A lone arginine stands at one edge of a largely nonpolar site on the target, a DUF2249 domain-containing protein. The binder is a 76-residue minibinder. No design here has been made or tested; both the structures and the binding effects are predictions.

Target sequence: MAQENIELSEKPGDSGCACGHHHVEFPELDVQQIPGEVRHATIFGALEAIQPGRGLIIRTTHDPIPLLQQLGQRHPGKYNMEYLERGPQQWRIQFTLA

Starting binder: QNFLDKIIDFIEKEFKKVVSLIDDPDIQKSLKKMFKTIKIYVKNNPSISDSLKILLLKGFYYFAMLVLEDEREKQQ

Predicted structure:
């Protein structure tokens, strides 16, 4: 498999980036691949399970504003949220513990 | 792989303990079905890293704990 699979970070054929940045090695979850009946519960639960020093990247086809609002209401100030990509093809959002 | 299977079995055991504390049998049945769905999904997707498989299953265990907490709050 070419490492572009569903649940891993995808490199869309780009190998030419020369920035000196070290990017996140956290697991990336493609939410569209989670069975629909368990998708919301699985994502919310996975975010709840993040341990100190760990993180999770959520990859979606839309800006997941309702999820972000629900998370912020239930756990004010618990997460750092960073958009790694803001569409239009996909959104990638990194969650770590604050 | 046997190590991952042991971790999955442990998470499933803890999940079942939480579900057994939930009073509503329809909620119990739904949670068990959902966990089975997630377990099959991660086991049938070899491209999912072991750490992500564990996170998804632990996450669903924590979701079951939230459901139990919500049920207890309503019974006050």
């Amino acid at each position: 498999m070419a490492q572009e699979n569903i649940e891993l970070s995808e490199k869309p054929g780009d190998s030419g980036c020369a920035c000196g940045h070290h990017h996140v090695e956290f697991p990336e979850l493609d939410v569209q691949q989670i069975p629909g009946e368990v998708r919301h519960a699985t994502i919310f639960g996975a975010l709840e399970a993040i341990q100190p020093g760990r993180g999770l990247i959520i990859r979606t086809t839309h800006d997941p504003i309702p999820l972000l609002q629900q998370l912020g209401q239930r756990h004010p100030g618990k997460y750092n949220m960073e958009y790694l990509e803001r569409g239009p093809q996909q959104w990638r959002i990194q969650f770590t513990l604050a | 792989q046997n190590f991952l299977d042991k971790i999955i079995d442990f998470i499933e055991k803890e999940f079942k303990k939480v579900v057994s504390l939930i009073d509503d049998p329809d909620i119990q049945k739904s949670l068990k079905k959902m966990f089975k769905t997630i377990k099959i999904y991660v086991k049938n997707n070899p491209s999912i890293s072991d750490s992500l498989k564990i996170l998804l299953l632990k996450g669903f265990y924590y979701f079951a704990m939230l459901v139990l907490e919500d049920e207890r709050e309503k019974q006050q």

The binder's second helix lies against the target stretch from Gln33 to Val38. Its third helix crosses target Leu29 and the helix running from Ala41 to Ala49, and binder Asp70 forms a salt bridge with the arginine, Arg74. Each variant is built on the baseline, the best design so far.

## Variant 1: positions 41 and 47

In the model, replacing Tyr41 with Asn and Ser47 with Asp renders the binder less sticky toward the target. Tyr41 rests against target Gln33, Ile34 and Pro35, while Ser47 has no lasting contact. The variant cannot be placed reliably, so loss of the aromatic ring is only a plausible cause. Neither replacement is kept.

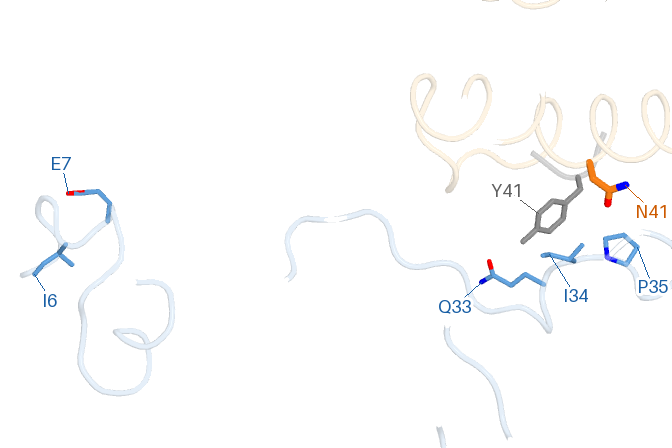
Tyr41 to Asn, with the old side chain gray, the new one orange, and target residues including Gln33, Ile34 and Pro35 blue. Dashes in these pictures mark polar contacts in a single prediction; the discussion ignores those that don't recur across predictions.

## Variant 2: positions 37, 41, 55 and 70

Checked in silico, the combination of Thr37 to Arg, Tyr41 to Asn, Leu55 to Trp and Asp70 to Tyr looks like a major downgrade. No dependable bound structure emerges. The changes alter both neighbors of target Pro35, add bulk near target Ala46 and Ala49, and remove the charge paired with Arg74. Any could contribute, and the baseline stays.

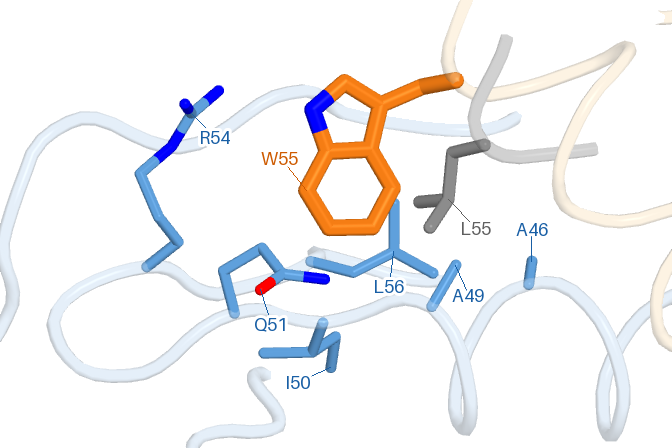
Leu55 to Trp, with target residues including Ala46, Ala49 and Leu56.

## Variant 3: positions 34, 55, 60 and 66

Changing Met34 to Val, Leu55 to Arg, Phe60 to Arg and Leu66 to Ile is expected to make binding much weaker. Leu55 and Phe60 face nonpolar target residues, including Ala46 and Ala41 respectively, which probably offer little to a charged arginine. The new contacts are too uncertain to confirm this, and the variant is dropped.

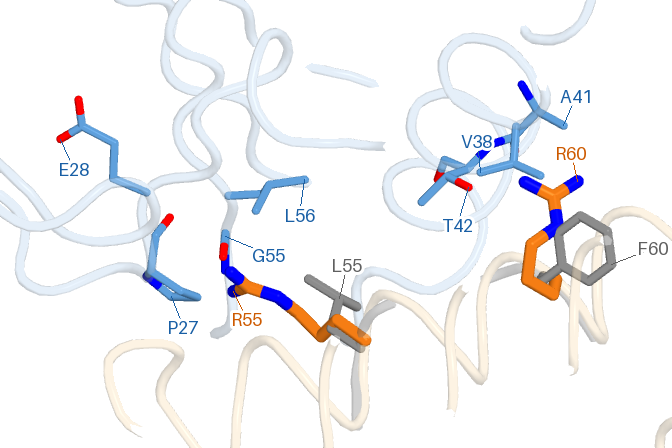
Leu55 to Arg and Phe60 to Arg, overlaid on the baseline pose near target Pro27, Ala41 and Leu56.

## Variant 4: position 56

Leu56 to Thr, on its own, leaves the binder with a weaker predicted grip. This binder leucine lies against target Leu29 and Thr42. Threonine is shorter and more polar, so it likely covers that patch poorly, although the variant's placement is unresolved. Leucine stays.

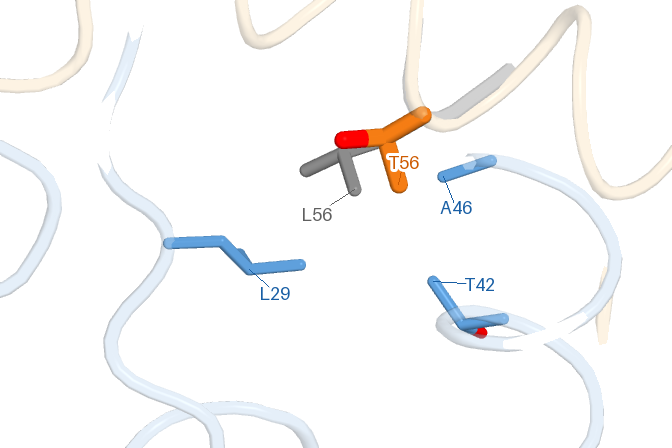
Leu56 to Thr, overlaid on the baseline pose beside target Leu29, Thr42 and Ala46.

## Variant 5: positions 41, 52, 62 and 63

By computation, Tyr41 to His, Leu52 to Ile, Tyr62 to Ala and Phe63 to Tyr together look like a large upgrade. His41 keeps a ring against target Gln33 and Pro35, gives up Ile34, and adds a hydrogen bond to the Gln33 backbone. Ala62 sits on target Gly45, whereas the tyrosine leaned on Glu48 and Ala49; a small side chain opposite glycine may let the helices approach closely.

Ile52 trades contact with target Pro27 for a light brush against Glu28, Leu29 and Gln33, and Tyr63 stays on Ala41. Elsewhere, binder Leu56 gains target Ile34 and binder Leu55 loses Ala49. The credit cannot be divided, and all four replacements enter the baseline.

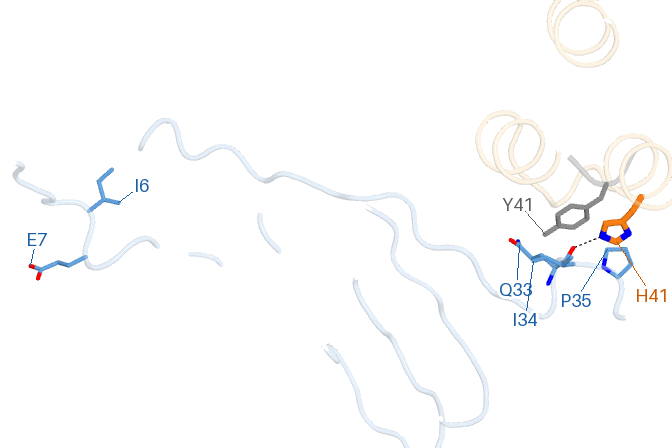
Tyr41 to His, with target residues including Gln33, Ile34 and Pro35.

## Variant 6: positions 52 and 69

Adding Ile52 to Leu and Glu69 to Asp should make binding far weaker, the model predicts. Leu52 settles against target Leu29, but Asp69 loses the salt bridge that Glu69 makes with Arg74 in the baseline. Aspartate is one carbon shorter and may not reach. Binder Thr37 also loses a hydrogen bond to target Glu37, so the cause is not isolated. The baseline stands.

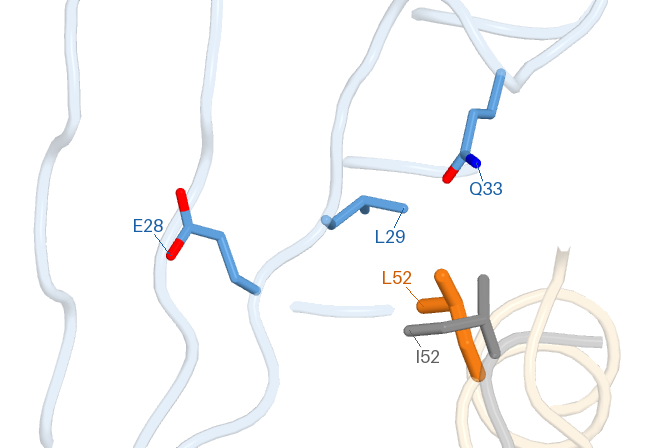
Ile52 to Leu beside target Glu28, Leu29 and Gln33.

## Variant 7: positions 52, 56, 60 and 66

Ile52 to Lys, Leu56 to Phe, Phe60 to Trp and Leu66 to Ile render the modelled binder far less sticky. The original residues line the third helix, meeting the target from Leu29 through Ala41 to Phe44 and Arg74. This face takes on a charge, two larger side chains and new branching at once. Without a trustworthy complex their effects cannot be separated, and none is carried forward.

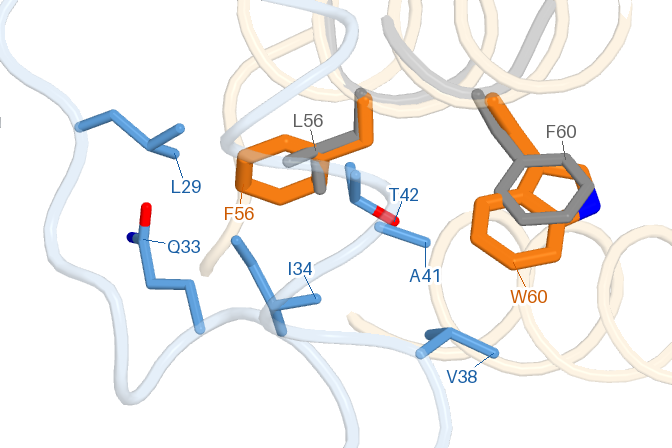
Leu56 to Phe and Phe60 to Trp, overlaid on the baseline pose near target Leu29, Ile34, Ala41 and Thr42.

## Variant 8: position 48

Checked in silico, Ile48 to Val looks like a severe downgrade. This binder loop residue only grazes target Gln33, both before and after losing one carbon. The contacts do not explain so large an effect. Ile48 is retained.

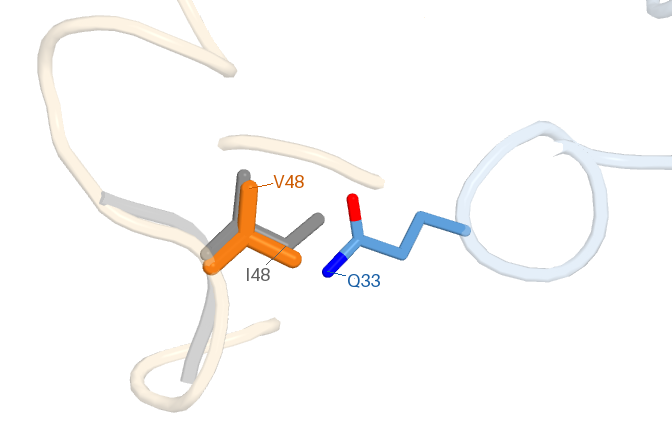
Ile48 to Val beside target Gln33.

## Variant 9: position 59

Changing Gly59 to Ala is expected to leave binding about the same. Glycine skims target Thr42, Gly45 and Ala46, and the added methyl makes fuller contact with Thr42 and Ala46. However, binder Leu56 loses target Thr42 and binder Leu66 loses Phe44, while Leu55 picks up target Leu29. The gains and losses may cancel, and glycine stays.

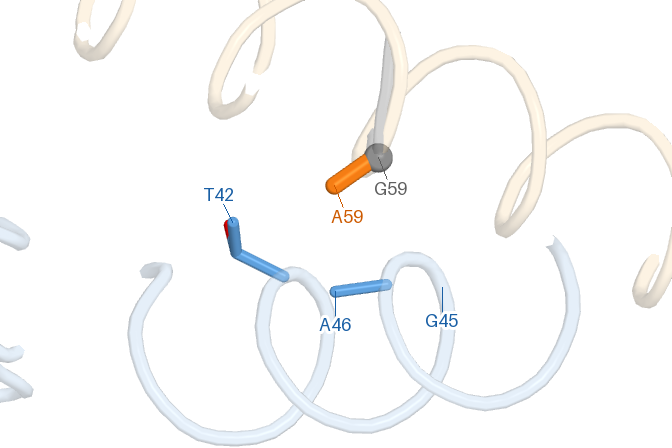
Gly59 to Ala near target Thr42, Gly45 and Ala46, with the old binder overlaid on the new pose.

## Variant 10: positions 38, 41, 56 and 60

Ile38 to Pro, His41 to Gln, Leu56 to Val and Phe60 to Tyr greatly loosen the binder's predicted hold. No reliable binding arrangement is found. Proline may distort the second helix where it meets target Val38, and valine shortens the side chain spanning target Leu29, Ile34 and Thr42, echoing the earlier threonine. The other two changes may also matter. The baseline is unchanged.

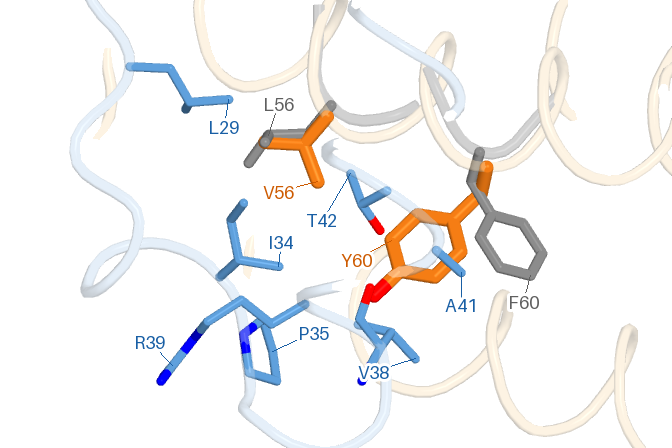
Leu56 to Val and Phe60 to Tyr, overlaid on the baseline pose near target Leu29, Ile34, Ala41 and Thr42.

## Variant 11: position 38

In the calculation, Ile38 to Leu looks like an upgrade. Both side chains rest on target Val38, so the contacts give no clear reason. Leucine has the same size but branches farther from the backbone, which may suit the helix or the local fit better. Leu38 joins the baseline.

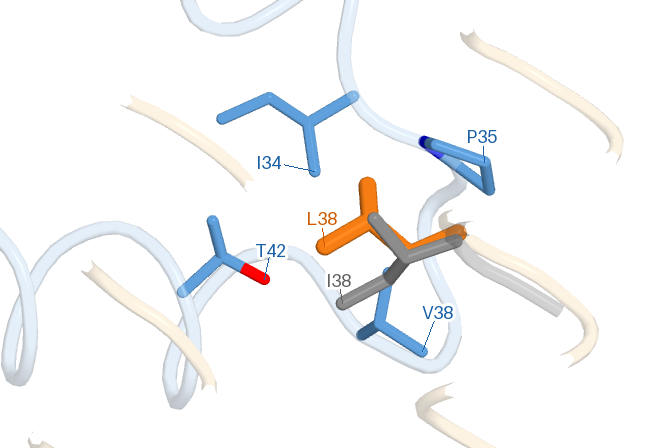
Ile38 to Leu among target Ile34, Pro35, Val38 and Thr42.

## Variant 12: position 34

Changing Met34 to Lys should make little difference to predicted binding. Lysine keeps the contact with target Val38, presumably through the hydrocarbon part of its side chain. Binder Lys58 gains a hydrogen bond to the backbone of target Ile6, and binder Phe60 reaches Val38, without evident benefit. Met34 remains.

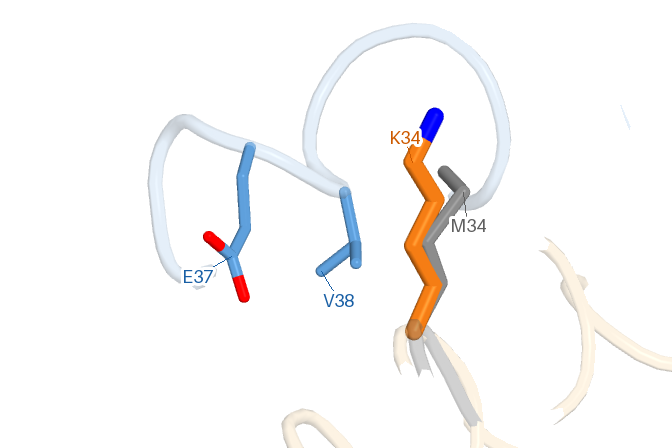
Met34 to Lys near target Glu37 and Val38, with the old binder overlaid on the new pose.

## Variant 13: positions 55 and 56

In the model, Leu55 to Ile and Leu56 to Phe render the binder stickier toward the target. Ile55 keeps target Pro27 and adds Leu29. Phe56 retains target Leu29, Ile34 and Thr42 and extends to Gln33, while binder Leu38 now reaches Thr42 too. Fuller coverage of this mostly nonpolar patch is the likely benefit, though neither replacement is isolated. Both are carried forward, which shows that Phe56 is tolerable despite its presence in variant 7.

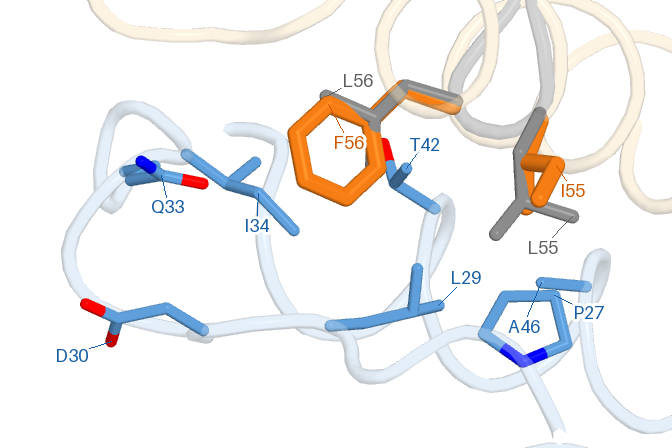
Leu55 to Ile and Leu56 to Phe, with target residues including Pro27, Leu29, Gln33, Ile34 and Thr42.

## Variant 14: positions 38 and 66

Checked in silico, Leu38 to Phe with Leu66 to Tyr looks like a steep downgrade. Leu38 fits against target Val38 and Thr42, and Leu66 against target Phe44 and Glu48. An aromatic ring could crowd either spot, but the variant's geometry is too uncertain to say. Both leucines stay.

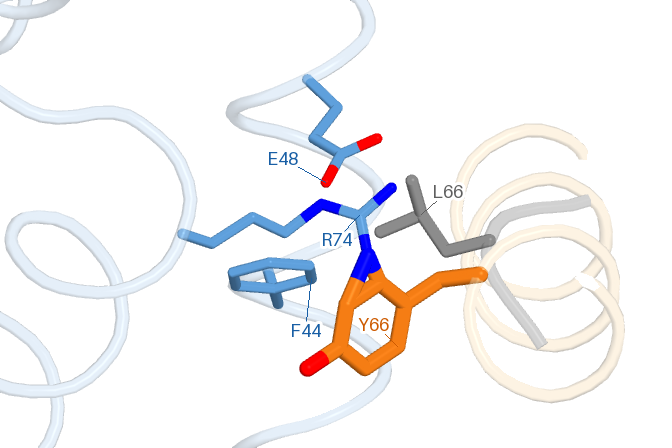
Leu66 to Tyr beside target Phe44, Glu48 and Arg74.

## Variant 15: position 60

Changing Phe60 to Ile is predicted to leave binding essentially unchanged. Isoleucine maintains contact with target Ala41 and adds Thr42, while binder Thr37 gains target Val38. A nonpolar side chain without a ring appears sufficient here, but the baseline keeps Phe60.

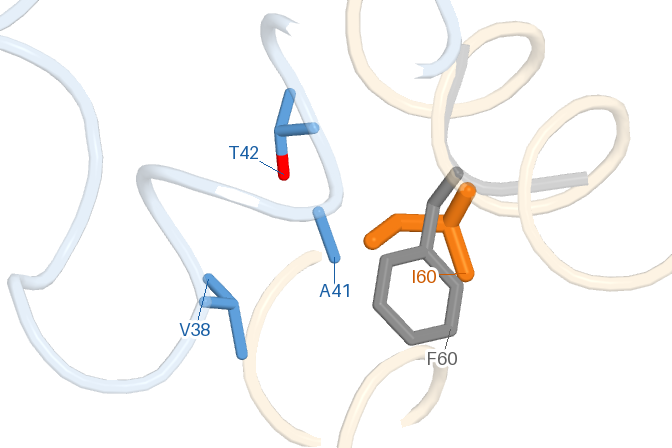
Phe60 to Ile beside target Val38, Ala41 and Thr42.

## Variant 16: positions 38 and 70

Leu38 to Phe and Asp70 to Leu leave the modelled binder much less sticky. Leucine cannot replace the salt bridge to target Arg74, and phenylalanine may be too bulky against target Val38 and Thr42. Both variants containing Phe38 lack a credible bound structure, which casts suspicion on it without isolating it. Neither replacement is kept.

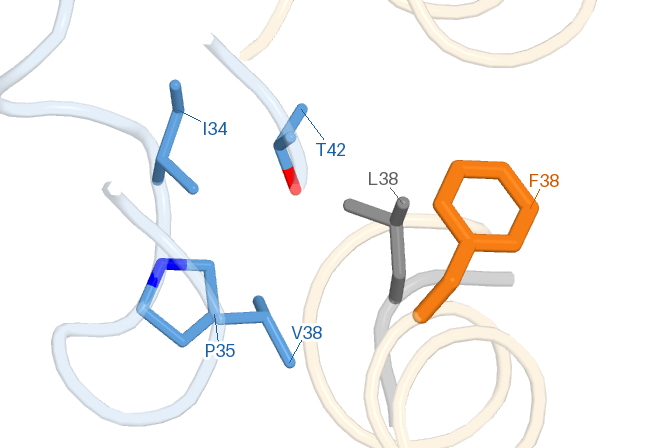
Leu38 to Phe among target Ile34, Pro35, Val38 and Thr42.

## What the target wants

The best design is variant 13, which has a confidently modelled interface and is predicted to bind far better than the start. It carries Ile38 to Leu, Tyr41 to His, Leu52 to Ile, Leu55 to Ile, Leu56 to Phe, Tyr62 to Ala and Phe63 to Tyr.

Final binder: QNFLDKIIDFIEKEFKKVVSLIDDPDIQKSLKKMFKTLKIHVKNNPSISDSIKIIFLKGFYAYAMLVLEDEREKQQ

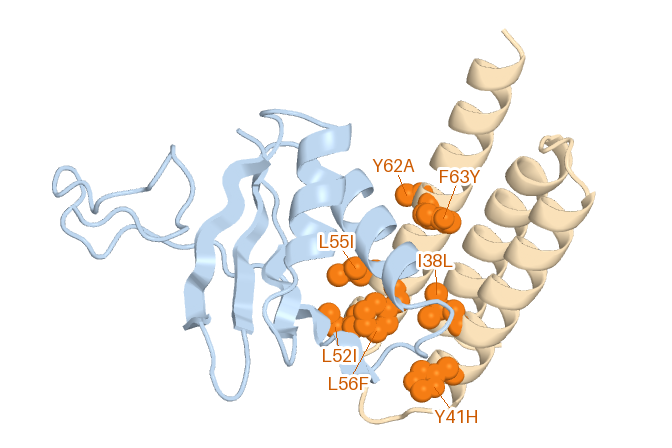
The final complex, with the target pale blue, the binder pale orange, and side chains that differ from the start as orange spheres.

The predictions favor a nonpolar center: leucine at binder position 38 against target Val38 and Thr42, and Ile55 with Phe56 over target Pro27, Leu29 and Ile34. They also favor, as a group, His41 bonded to the target Gln33 backbone, Ile52 on Leu29, a small Ala62 opposite Gly45, and Tyr63 on Ala41. At the edges, they support keeping binder Ile48 beside target Gln33 and, less directly, Leu66 on target Phe44 and Glu48, with Glu69 and Asp70 available to Arg74.

There is some freedom at binder positions 34, 59 and 60, where lysine, alanine and isoleucine respectively are predicted to be about neutral. The clearest things to avoid are threonine at 56 and valine at 48, each unfavorable alone. Proline or phenylalanine at 38, positive charges at 52, 55 or 60, and shortening or removing the acids near target Arg74 also look unfavorable, though that evidence comes only from combined replacements.